# A minibinder for a FixG immunoglobulin-like domain

The starting design is a 77-residue minibinder whose helices and single strand rest against its target, a FixG C-terminal immunoglobulin-like domain-containing protein from unclassified Chloroflexota.

Target sequence: MRWRVVNTGERPVQLLAAVLPHAGFHAAERTLDVGLGPGATSDLSLAVSFRAAPGDVVENPFLILSVETDGERWRVLARLRIVAGQNGEPRPETRLITTQRVGFSTEAV

Starting binder sequence: SEEELEEFIEDLIFVYEEIDPEMAEEIKKNRGDYKKREEYIDLFEKFLERLERESKKSPLRFRIKAAGESESEEQSQ

This is the structural model for those sequences.
Amino acid sequence: MRWRVVNTGERPVQLLAAVLPHAGFHAAERTLDVGLGPGATSDLSLAVSFRAAPGDVVENPFLILSVETDGERWRVLARLRIVAGQNGEPRPETRLITTQRVGFSTEAV
Amino acid sequence: SEEELEEFIEDLIFVYEEIDPEMAEEIKKNRGDYKKREEYIDLFEKFLERLERESKKSPLRFRIKAAGESESEEQSQ
Repeated sequence: MRWRVVNTGERPVQLLAAVLPHAGFHAAERTLDVGLGPGATSDLSLAVSFRAAPGDVVENPFLILSVETDGERWRVLARLRIVAGQNGEPRPETRLITTQRVGFSTEAV
Repeated sequence: SEEELEEFIEDLIFVYEEIDPEMAEEIKKNRGDYKKREEYIDLFEKFLERLERESKKSPLRFRIKAAGESESEEQSQ
């Protein structure tokens, strides 16, 4: 499956890895080495495993990107909803995109 | 239904394996406890709410679409 990733912010980033953890719609982690400047687009291909009956809905797969900017690590989480087509093909819909800093917990925790 | 709840718990485990492995192990240990299972659903929802709040403060912005996904809009906030 192919994804189009656009950096719509003002900071350049480095895409480090992508993974899709889910029982019914998953892809193993893939290492990336892609620089993505402000406004730039990158295409991402993942080998996705998907099995569902036509019309089935798979909730809460997350496409997770590991990224870096200015020496700091972040995750980008894209929450998905998948509807199986007539031939069992996945028809994804991106529901929500959020960013978290890796290790946002303090050392005290 | 119980089947739907079990699927949700499995979804949580897979996500937490990536973002909080200690939480993933906790959920696995307590899968058979009905009270803990409902608590994990609530905890995950609160975690998603926190992600949204922190994302608004983040300097990073992305738009992400799968090939063939029709009109996706303004994820660029």

The binder's first helix lies across target Pro21, His22, Ala23 and Phe62, and its third runs from target Phe62 toward Leu96 and Thr98. A loop passes target Trp74, then the strand pairs with the target's edge between Arg2 and Gly9, and the tail reaches target Thr94 and Ile97. All structures and binding outcomes here are computed predictions, not measurements. Each mutant is compared with the incumbent, the best design so far.

1. Does methionine in place of Ile64 weaken binding? No, predicted binding is about the same, and the incumbent stays. In the binder's strand, isoleucine touches target Trp3, Val5 and Ile97, and its backbone hydrogen-bonds to Thr94. Methionine gives up Trp3 and Thr94 but reaches Leu63, Leu65 and Ala78, suggesting that this hydrophobic pocket accepts more than one shape.

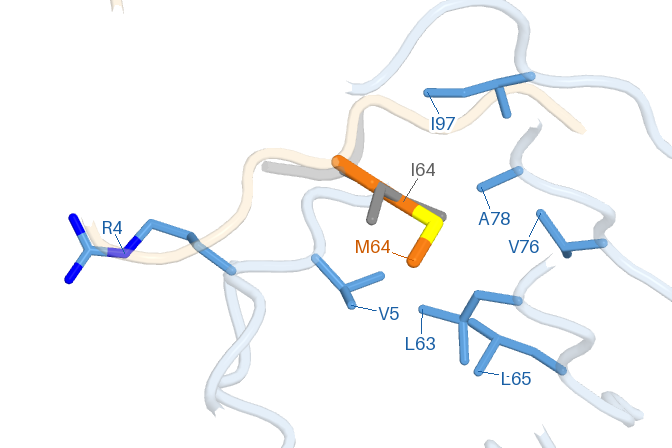
Methionine in place of Ile64 near target Val5, Leu63, Leu65 and Ile97, with the old side chain gray, the new one orange and target residues blue. Throughout, dashed lines are the polar contacts of just the one model drawn; some don't hold up in repeat predictions, and the text doesn't count them.

2. Consider glycine in place of Val15. Does it raise, lower or preserve binding? It lowers it, by prediction. Valine, in the first helix, rests on target Phe62, while glycine makes no lasting contact. Binder Phe47 and Leu51 take up that ring, but Glu18 and Ile19 lose packing, so removing this hydrophobic side chain seems to loosen the helix's seating.

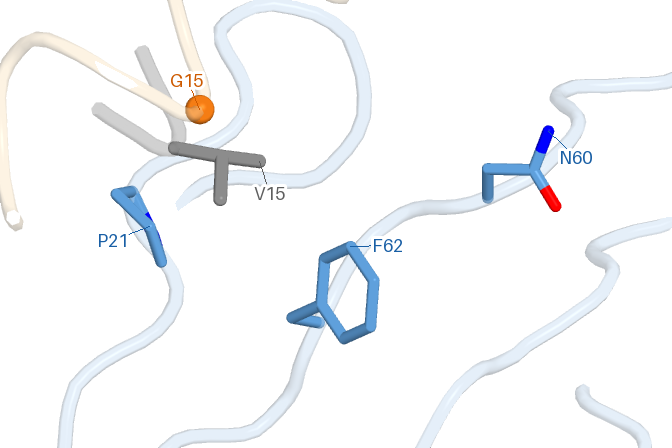
Glycine in place of Val15, with target Pro21, Asn60 and Phe62.

3. Is alanine in place of Val15 harmful or helpful? Harmful, according to the model. Alanine also falls short of target Phe62, and binder Glu18 and Ile19 again lose contacts. Since alanine suits helices well, the missing hydrophobic bulk explains both mutants better than glycine's flexibility does.

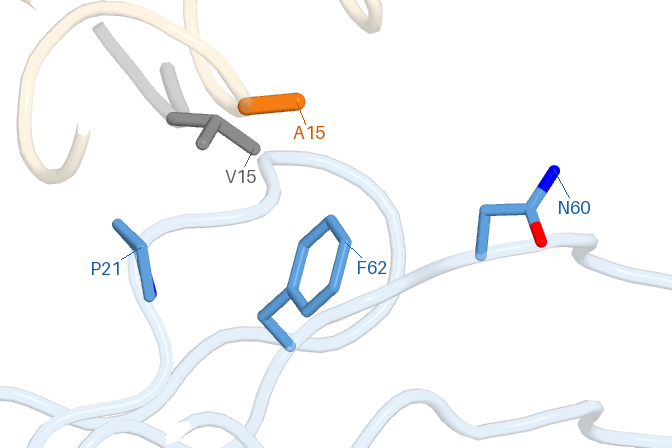
Alanine in place of Val15, with target Pro21, Asn60 and Phe62.

4. Does glycine in place of Ala67 make a weaker binder? Yes, it is predicted to be weaker. Just past the binder's strand, both residues form a backbone hydrogen bond with target Arg2, but only alanine also packs against it. Its methyl group may both supply contact and restrain the end of the strand.

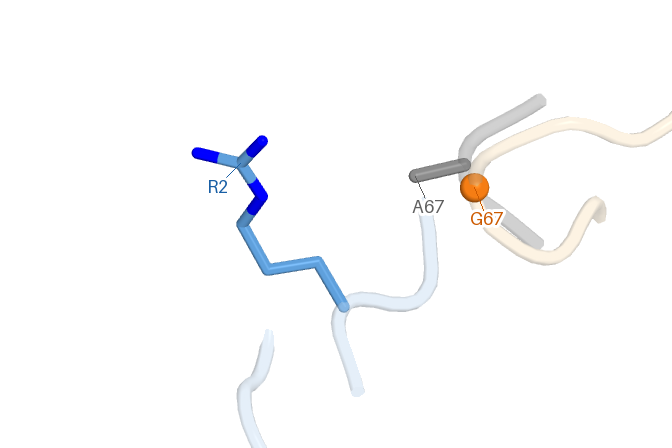
Glycine in place of Ala67, with target Arg2.

5. Consider tyrosine in place of Ile19. Does binding rise, fall or hold? Predicted binding falls sharply. Isoleucine, in the first helix, lies against target Arg75, whereas tyrosine meets Ser105. Binder Glu18 also loses target Val19 and Ile64, so the large ring probably disturbs the fit of this part of the helix.

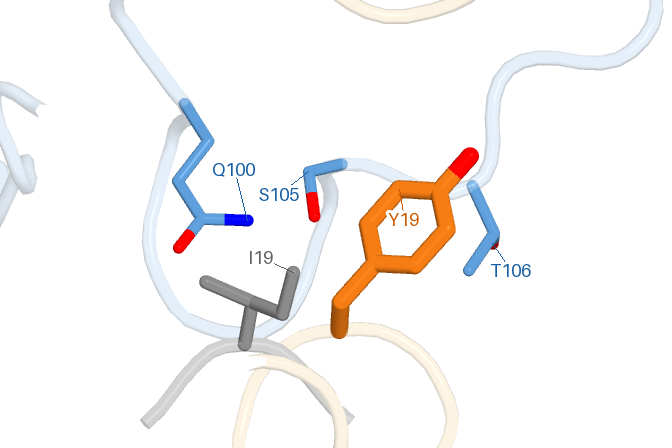
Tyrosine in place of Ile19, with target Gln100, Ser105 and Thr106 and the old binder laid onto the new pose.

6. Is tyrosine in place of Asp11 harmful or helpful? Harmful, the prediction suggests. Aspartate, in the first helix, hydrogen-bonds to target His22. Tyrosine trades that bond for others to the backbone of target Asn60 and Phe62, and packs against Pro21, His22 and Phe62. However, binder Phe14 loses target His22 and Ala23, and Val15 loses target Phe62. The ring seems to gain its contacts at its neighbors' expense.

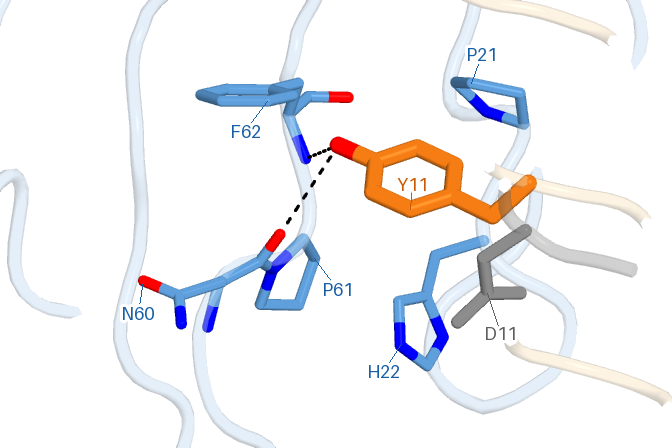
Tyrosine in place of Asp11, with target Pro21, His22, Asn60 and Phe62 and the old binder laid onto the new pose.

7. Does proline in place of Ala66 weaken binding? Yes, in the model it does. Both residues touch target Trp3 and Pro92 from the binder's strand, but with proline, binder Glu69 loses its packing on target Glu93 and its hydrogen bonds to Thr94. The rigid ring may redirect the chain that follows.

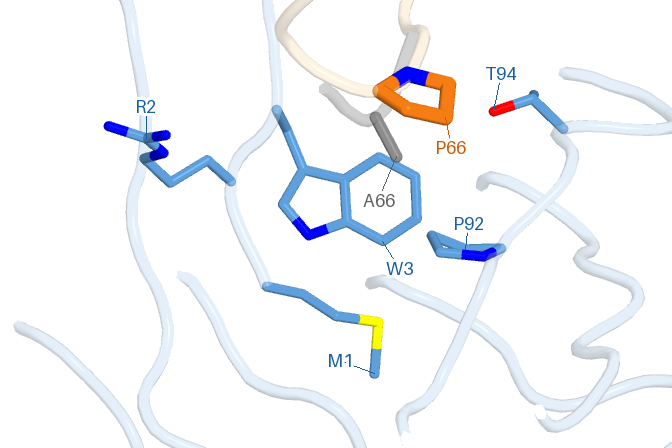
Proline in place of Ala66, with target Trp3, Pro92 and Thr94.

8. Consider aspartate in place of Ser58. Does it raise, lower or preserve binding? It raises predicted binding, and this mutant becomes the incumbent. In the loop before the binder's strand, serine only grazes target Trp74 and Thr99. Aspartate packs against both and hydrogen-bonds to Thr99, so its longer reach and carboxylate plausibly secure the loop.

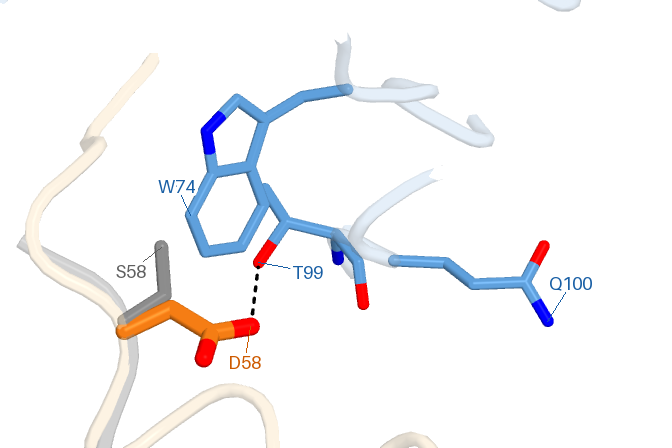
Aspartate in place of Ser58, with target Trp74, Thr99 and Gln100.

9. Is aspartate in place of Glu18 harmful or helpful? Very harmful, by prediction. Glutamate reaches from the first helix to target Val19 and Ile64. The shorter aspartate leaves both and forms a salt bridge with target Arg75, which binder Ile19 no longer touches. The charge pair apparently cannot make up for the packing that the longer side chain provides.

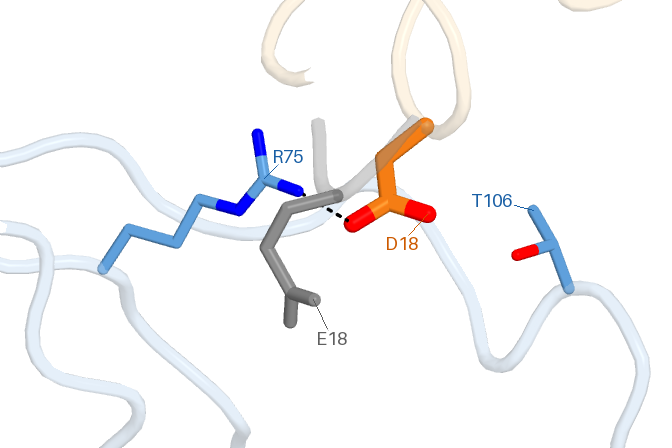
Aspartate in place of Glu18, with target Arg75 and Thr106 and the old binder laid onto the new pose.

10. Does leucine in place of Ala66 make a weaker binder? Yes, computed binding is weaker. Leucine keeps target Pro92 but exchanges Trp3 for Met1. Binder Ile64 also loses Trp3, and Glu69 loses part of its hold on target Glu93 and Thr94. Taken with the proline mutant, this suggests a snug site best suited to a small residue.

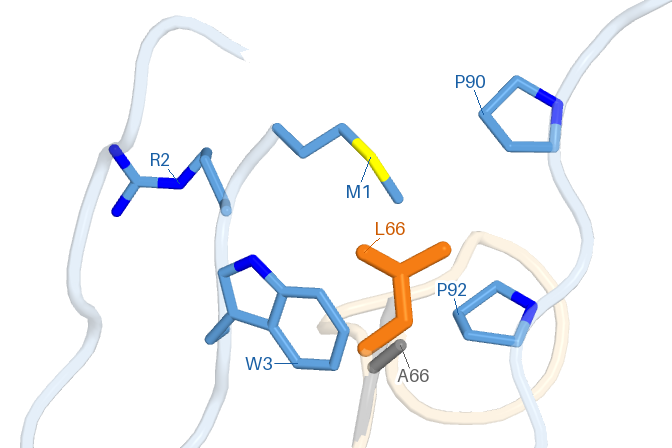
Leucine in place of Ala66, with target Met1, Trp3 and Pro92.

11. Consider lysine in place of Glu52. Does binding rise, fall or hold? It is predicted to rise, so the new incumbent carries Lys52 along with Asp58. Both side chains touch target Leu96 from the third helix, so the direct contact does not explain the gain. Elsewhere, binder Asp11 gains a hydrogen bond to target Asn60, and binder Glu45 a salt bridge with target Arg79. The charge reversal may help indirectly, by settling the helices.

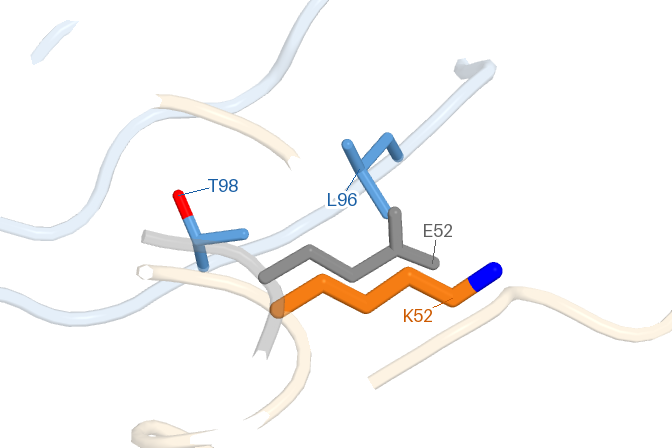
Lysine in place of Glu52, with target Leu96 and Thr98.

12. Is serine in place of Asp58 harmful or helpful? The model finds this reversion very harmful. Serine still touches target Thr99 but loses the hydrogen bond to it and the packing on Trp74. The binder's hydrogen bond to target Asn60 and salt bridge with Arg79 also disappear. Aspartate thus appears to matter with Lys52 present too.

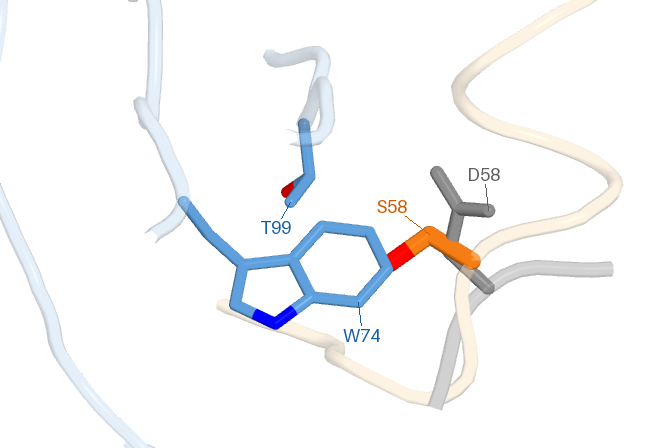
Serine in place of Asp58, with target Trp74 and Thr99.

13. Does tyrosine in place of Pro59 weaken binding? Yes, predicted binding is far weaker. Tyrosine keeps this loop residue's contacts with target Arg11 and Trp74 and adds a hydrogen bond to Asp70. Yet the binder shifts on the target, and its first helix loses contacts with target Ala23 and Asn60. Proline's compact, rigid ring probably helps set the docking geometry.

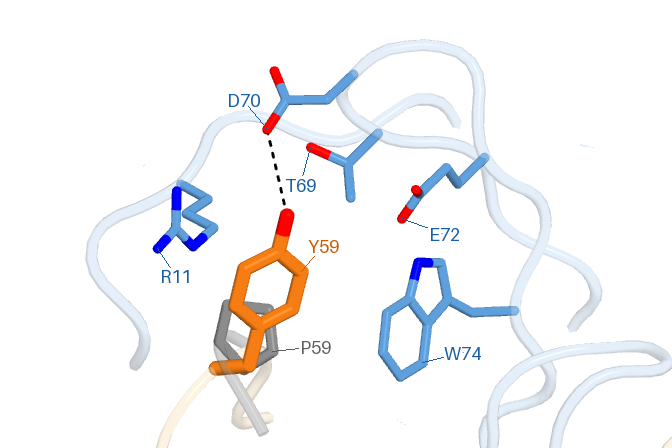
Tyrosine in place of Pro59, with target Arg11, Asp70 and Trp74.

14. Consider tryptophan in place of Gln77. Does it raise, lower or preserve binding? It lowers it in the model. At the tip of the binder's tail, glutamine lies against target Ile97, while tryptophan finds no stable partner. Binder Gln75 also loses target Thr94 and Ile97, suggesting that the bulky ring unsettles the tail.

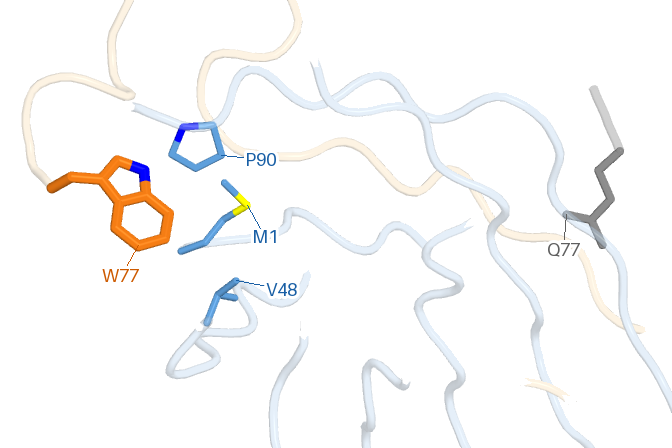
Tryptophan in place of Gln77, with target Met1, Val48 and Pro90 and the old binder laid onto the new pose.

15. Is isoleucine in place of Leu51 harmful or helpful? It is predicted to be very harmful. From the third helix, leucine spans target Thr98 and Gln100, but isoleucine keeps only Thr98. Binder Leu60 and Arg61 lose packing too. The two side chains are equal in size, so branching next to the backbone is the likely problem.

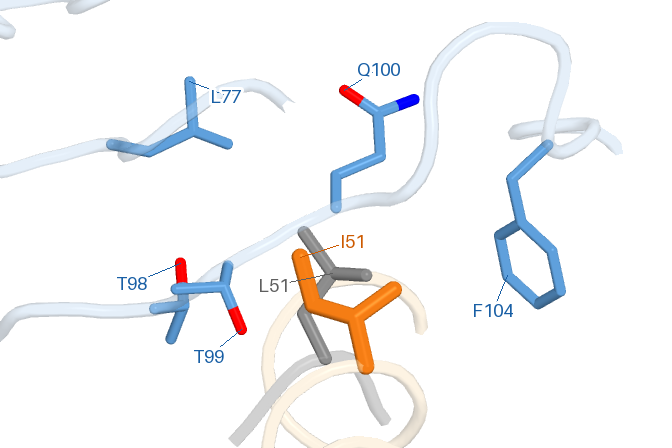
Isoleucine in place of Leu51, with target Leu77, Thr98 and Gln100.

16. Does arginine in place of Ile64 make a weaker binder? Yes, a far weaker one by prediction. Arginine touches target Trp3 and hydrogen-bonds to Thr94 but abandons Val5 and Ile97. The binder shifts, and its Pro59 leaves target Arg11 and Trp74. Since methionine is tolerated here, the likely cause is a charge in a hydrophobic pocket.

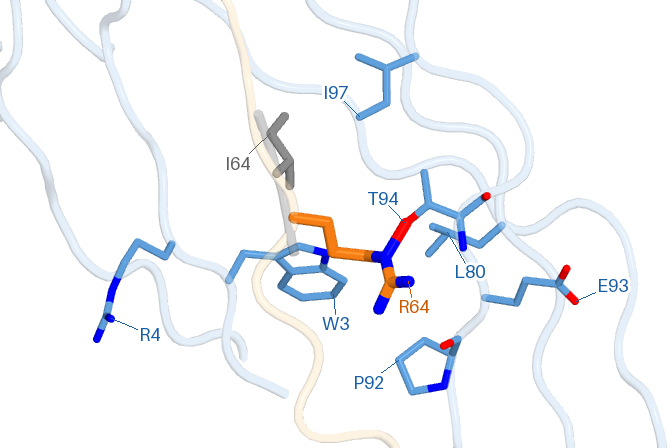
Arginine in place of Ile64, with target Trp3, Thr94 and Ile97.

17. Consider tryptophan in place of Phe44. Does binding rise, fall or hold? Computed binding falls. Both rings contact target Phe62 from the third helix, but the mutant loses the hydrogen bond from binder Asp11 to target Asn60 and the salt bridge from binder Glu45 to target Arg79. The larger ring may nudge the helices out of position.

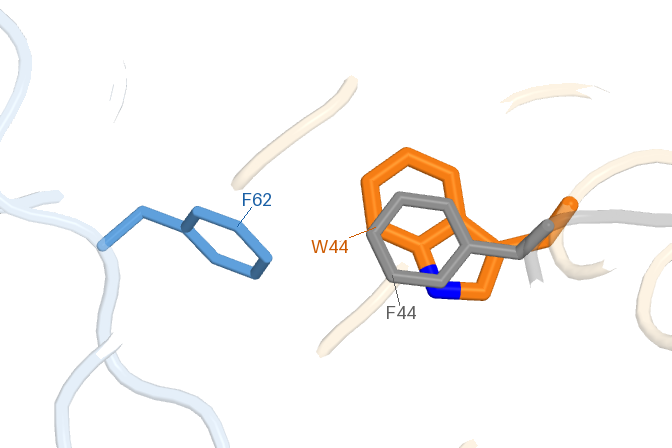
Tryptophan in place of Phe44, with target Phe62.

18. Is isoleucine in place of Phe14 harmful or helpful? Very harmful, the model indicates. Both residues touch target Pro21, His22 and Ala23 from the first helix, so the contacts at this position do not explain the loss. Nearby, binder Glu10 leaves target Ala23 and Asp11 leaves target Asn60. A broad, flat ring may seat the helix on this loop better than a branched chain does.

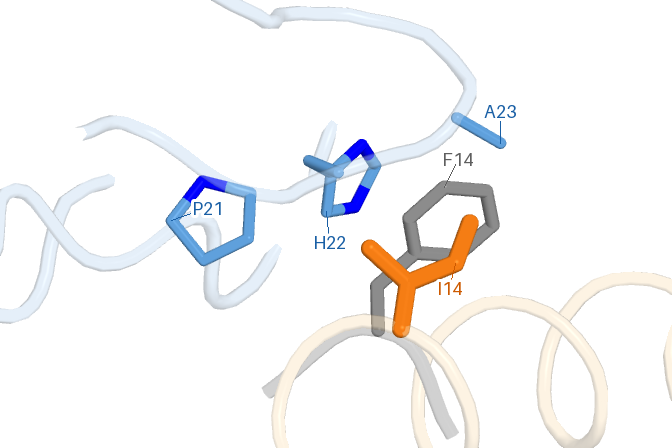
Isoleucine in place of Phe14, with target Pro21, His22 and Ala23.

19. Does tyrosine in place of Gln77 weaken binding? Yes, it is expected to. Where glutamine packs against target Ile97, tyrosine only brushes Ile97 and Thr99, and binder Ser76 loses its backbone hydrogen bond with Ile97. As with tryptophan, an aromatic tip seems to loosen the tail.

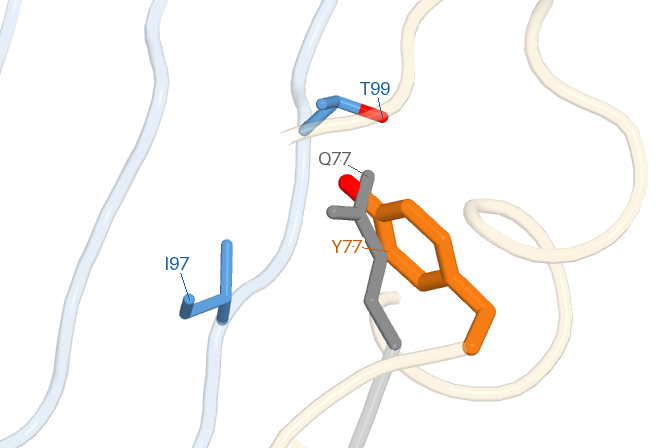
Tyrosine in place of Gln77, with target Ile97 and Thr99.

The best design overall carries aspartate in place of Ser58 and lysine in place of Glu52. It is predicted to bind far better than the starting design, with a confidently modeled interface.

Final binder sequence: SEEELEEFIEDLIFVYEEIDPEMAEEIKKNRGDYKKREEYIDLFEKFLERLKRESKKDPLRFRIKAAGESESEEQSQ

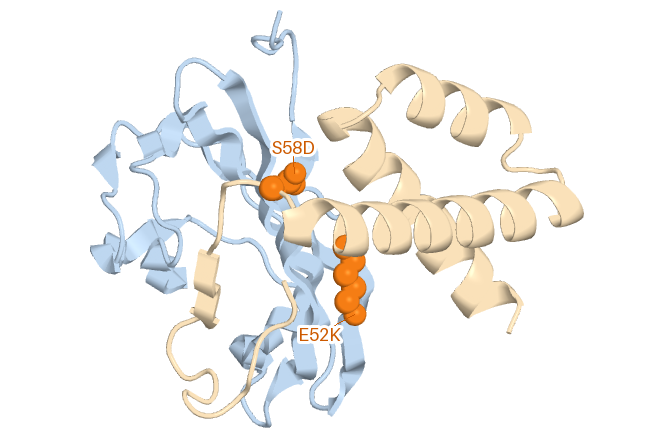
The whole final complex, with the target pale blue, the binder pale orange and the side chains that differ from the start shown as orange spheres.

Against this target, the predictions favor a binder strand paired with the edge from Arg2 to Gly9. Binder position 64 needs a hydrophobic side chain, isoleucine or methionine, and alanine is preferred at 66 and 67. In the preceding loop, the predictions favor Asp58 against target Trp74 and Thr99, followed by Pro59.

On the binder's first helix, they favor Asp11 by target His22 and Asn60, aromatic Phe14 over target Pro21 to Ala23, Val15 on target Phe62, long Glu18 reaching target Val19 and Ile64, and Ile19 against target Arg75. On the third helix they favor Phe44, Leu51 and Lys52, and in the tail, Gln77.

The changes to avoid, by these predictions, are arginine in the pocket at binder position 64, smaller side chains at 15, 18 or 67, isoleucine at 14 or 51, proline or leucine at 66, and large aromatic replacements at 11, 19, 44, 59 or 77. A new hydrogen bond or salt bridge tends to be favored only when the surrounding packing survives.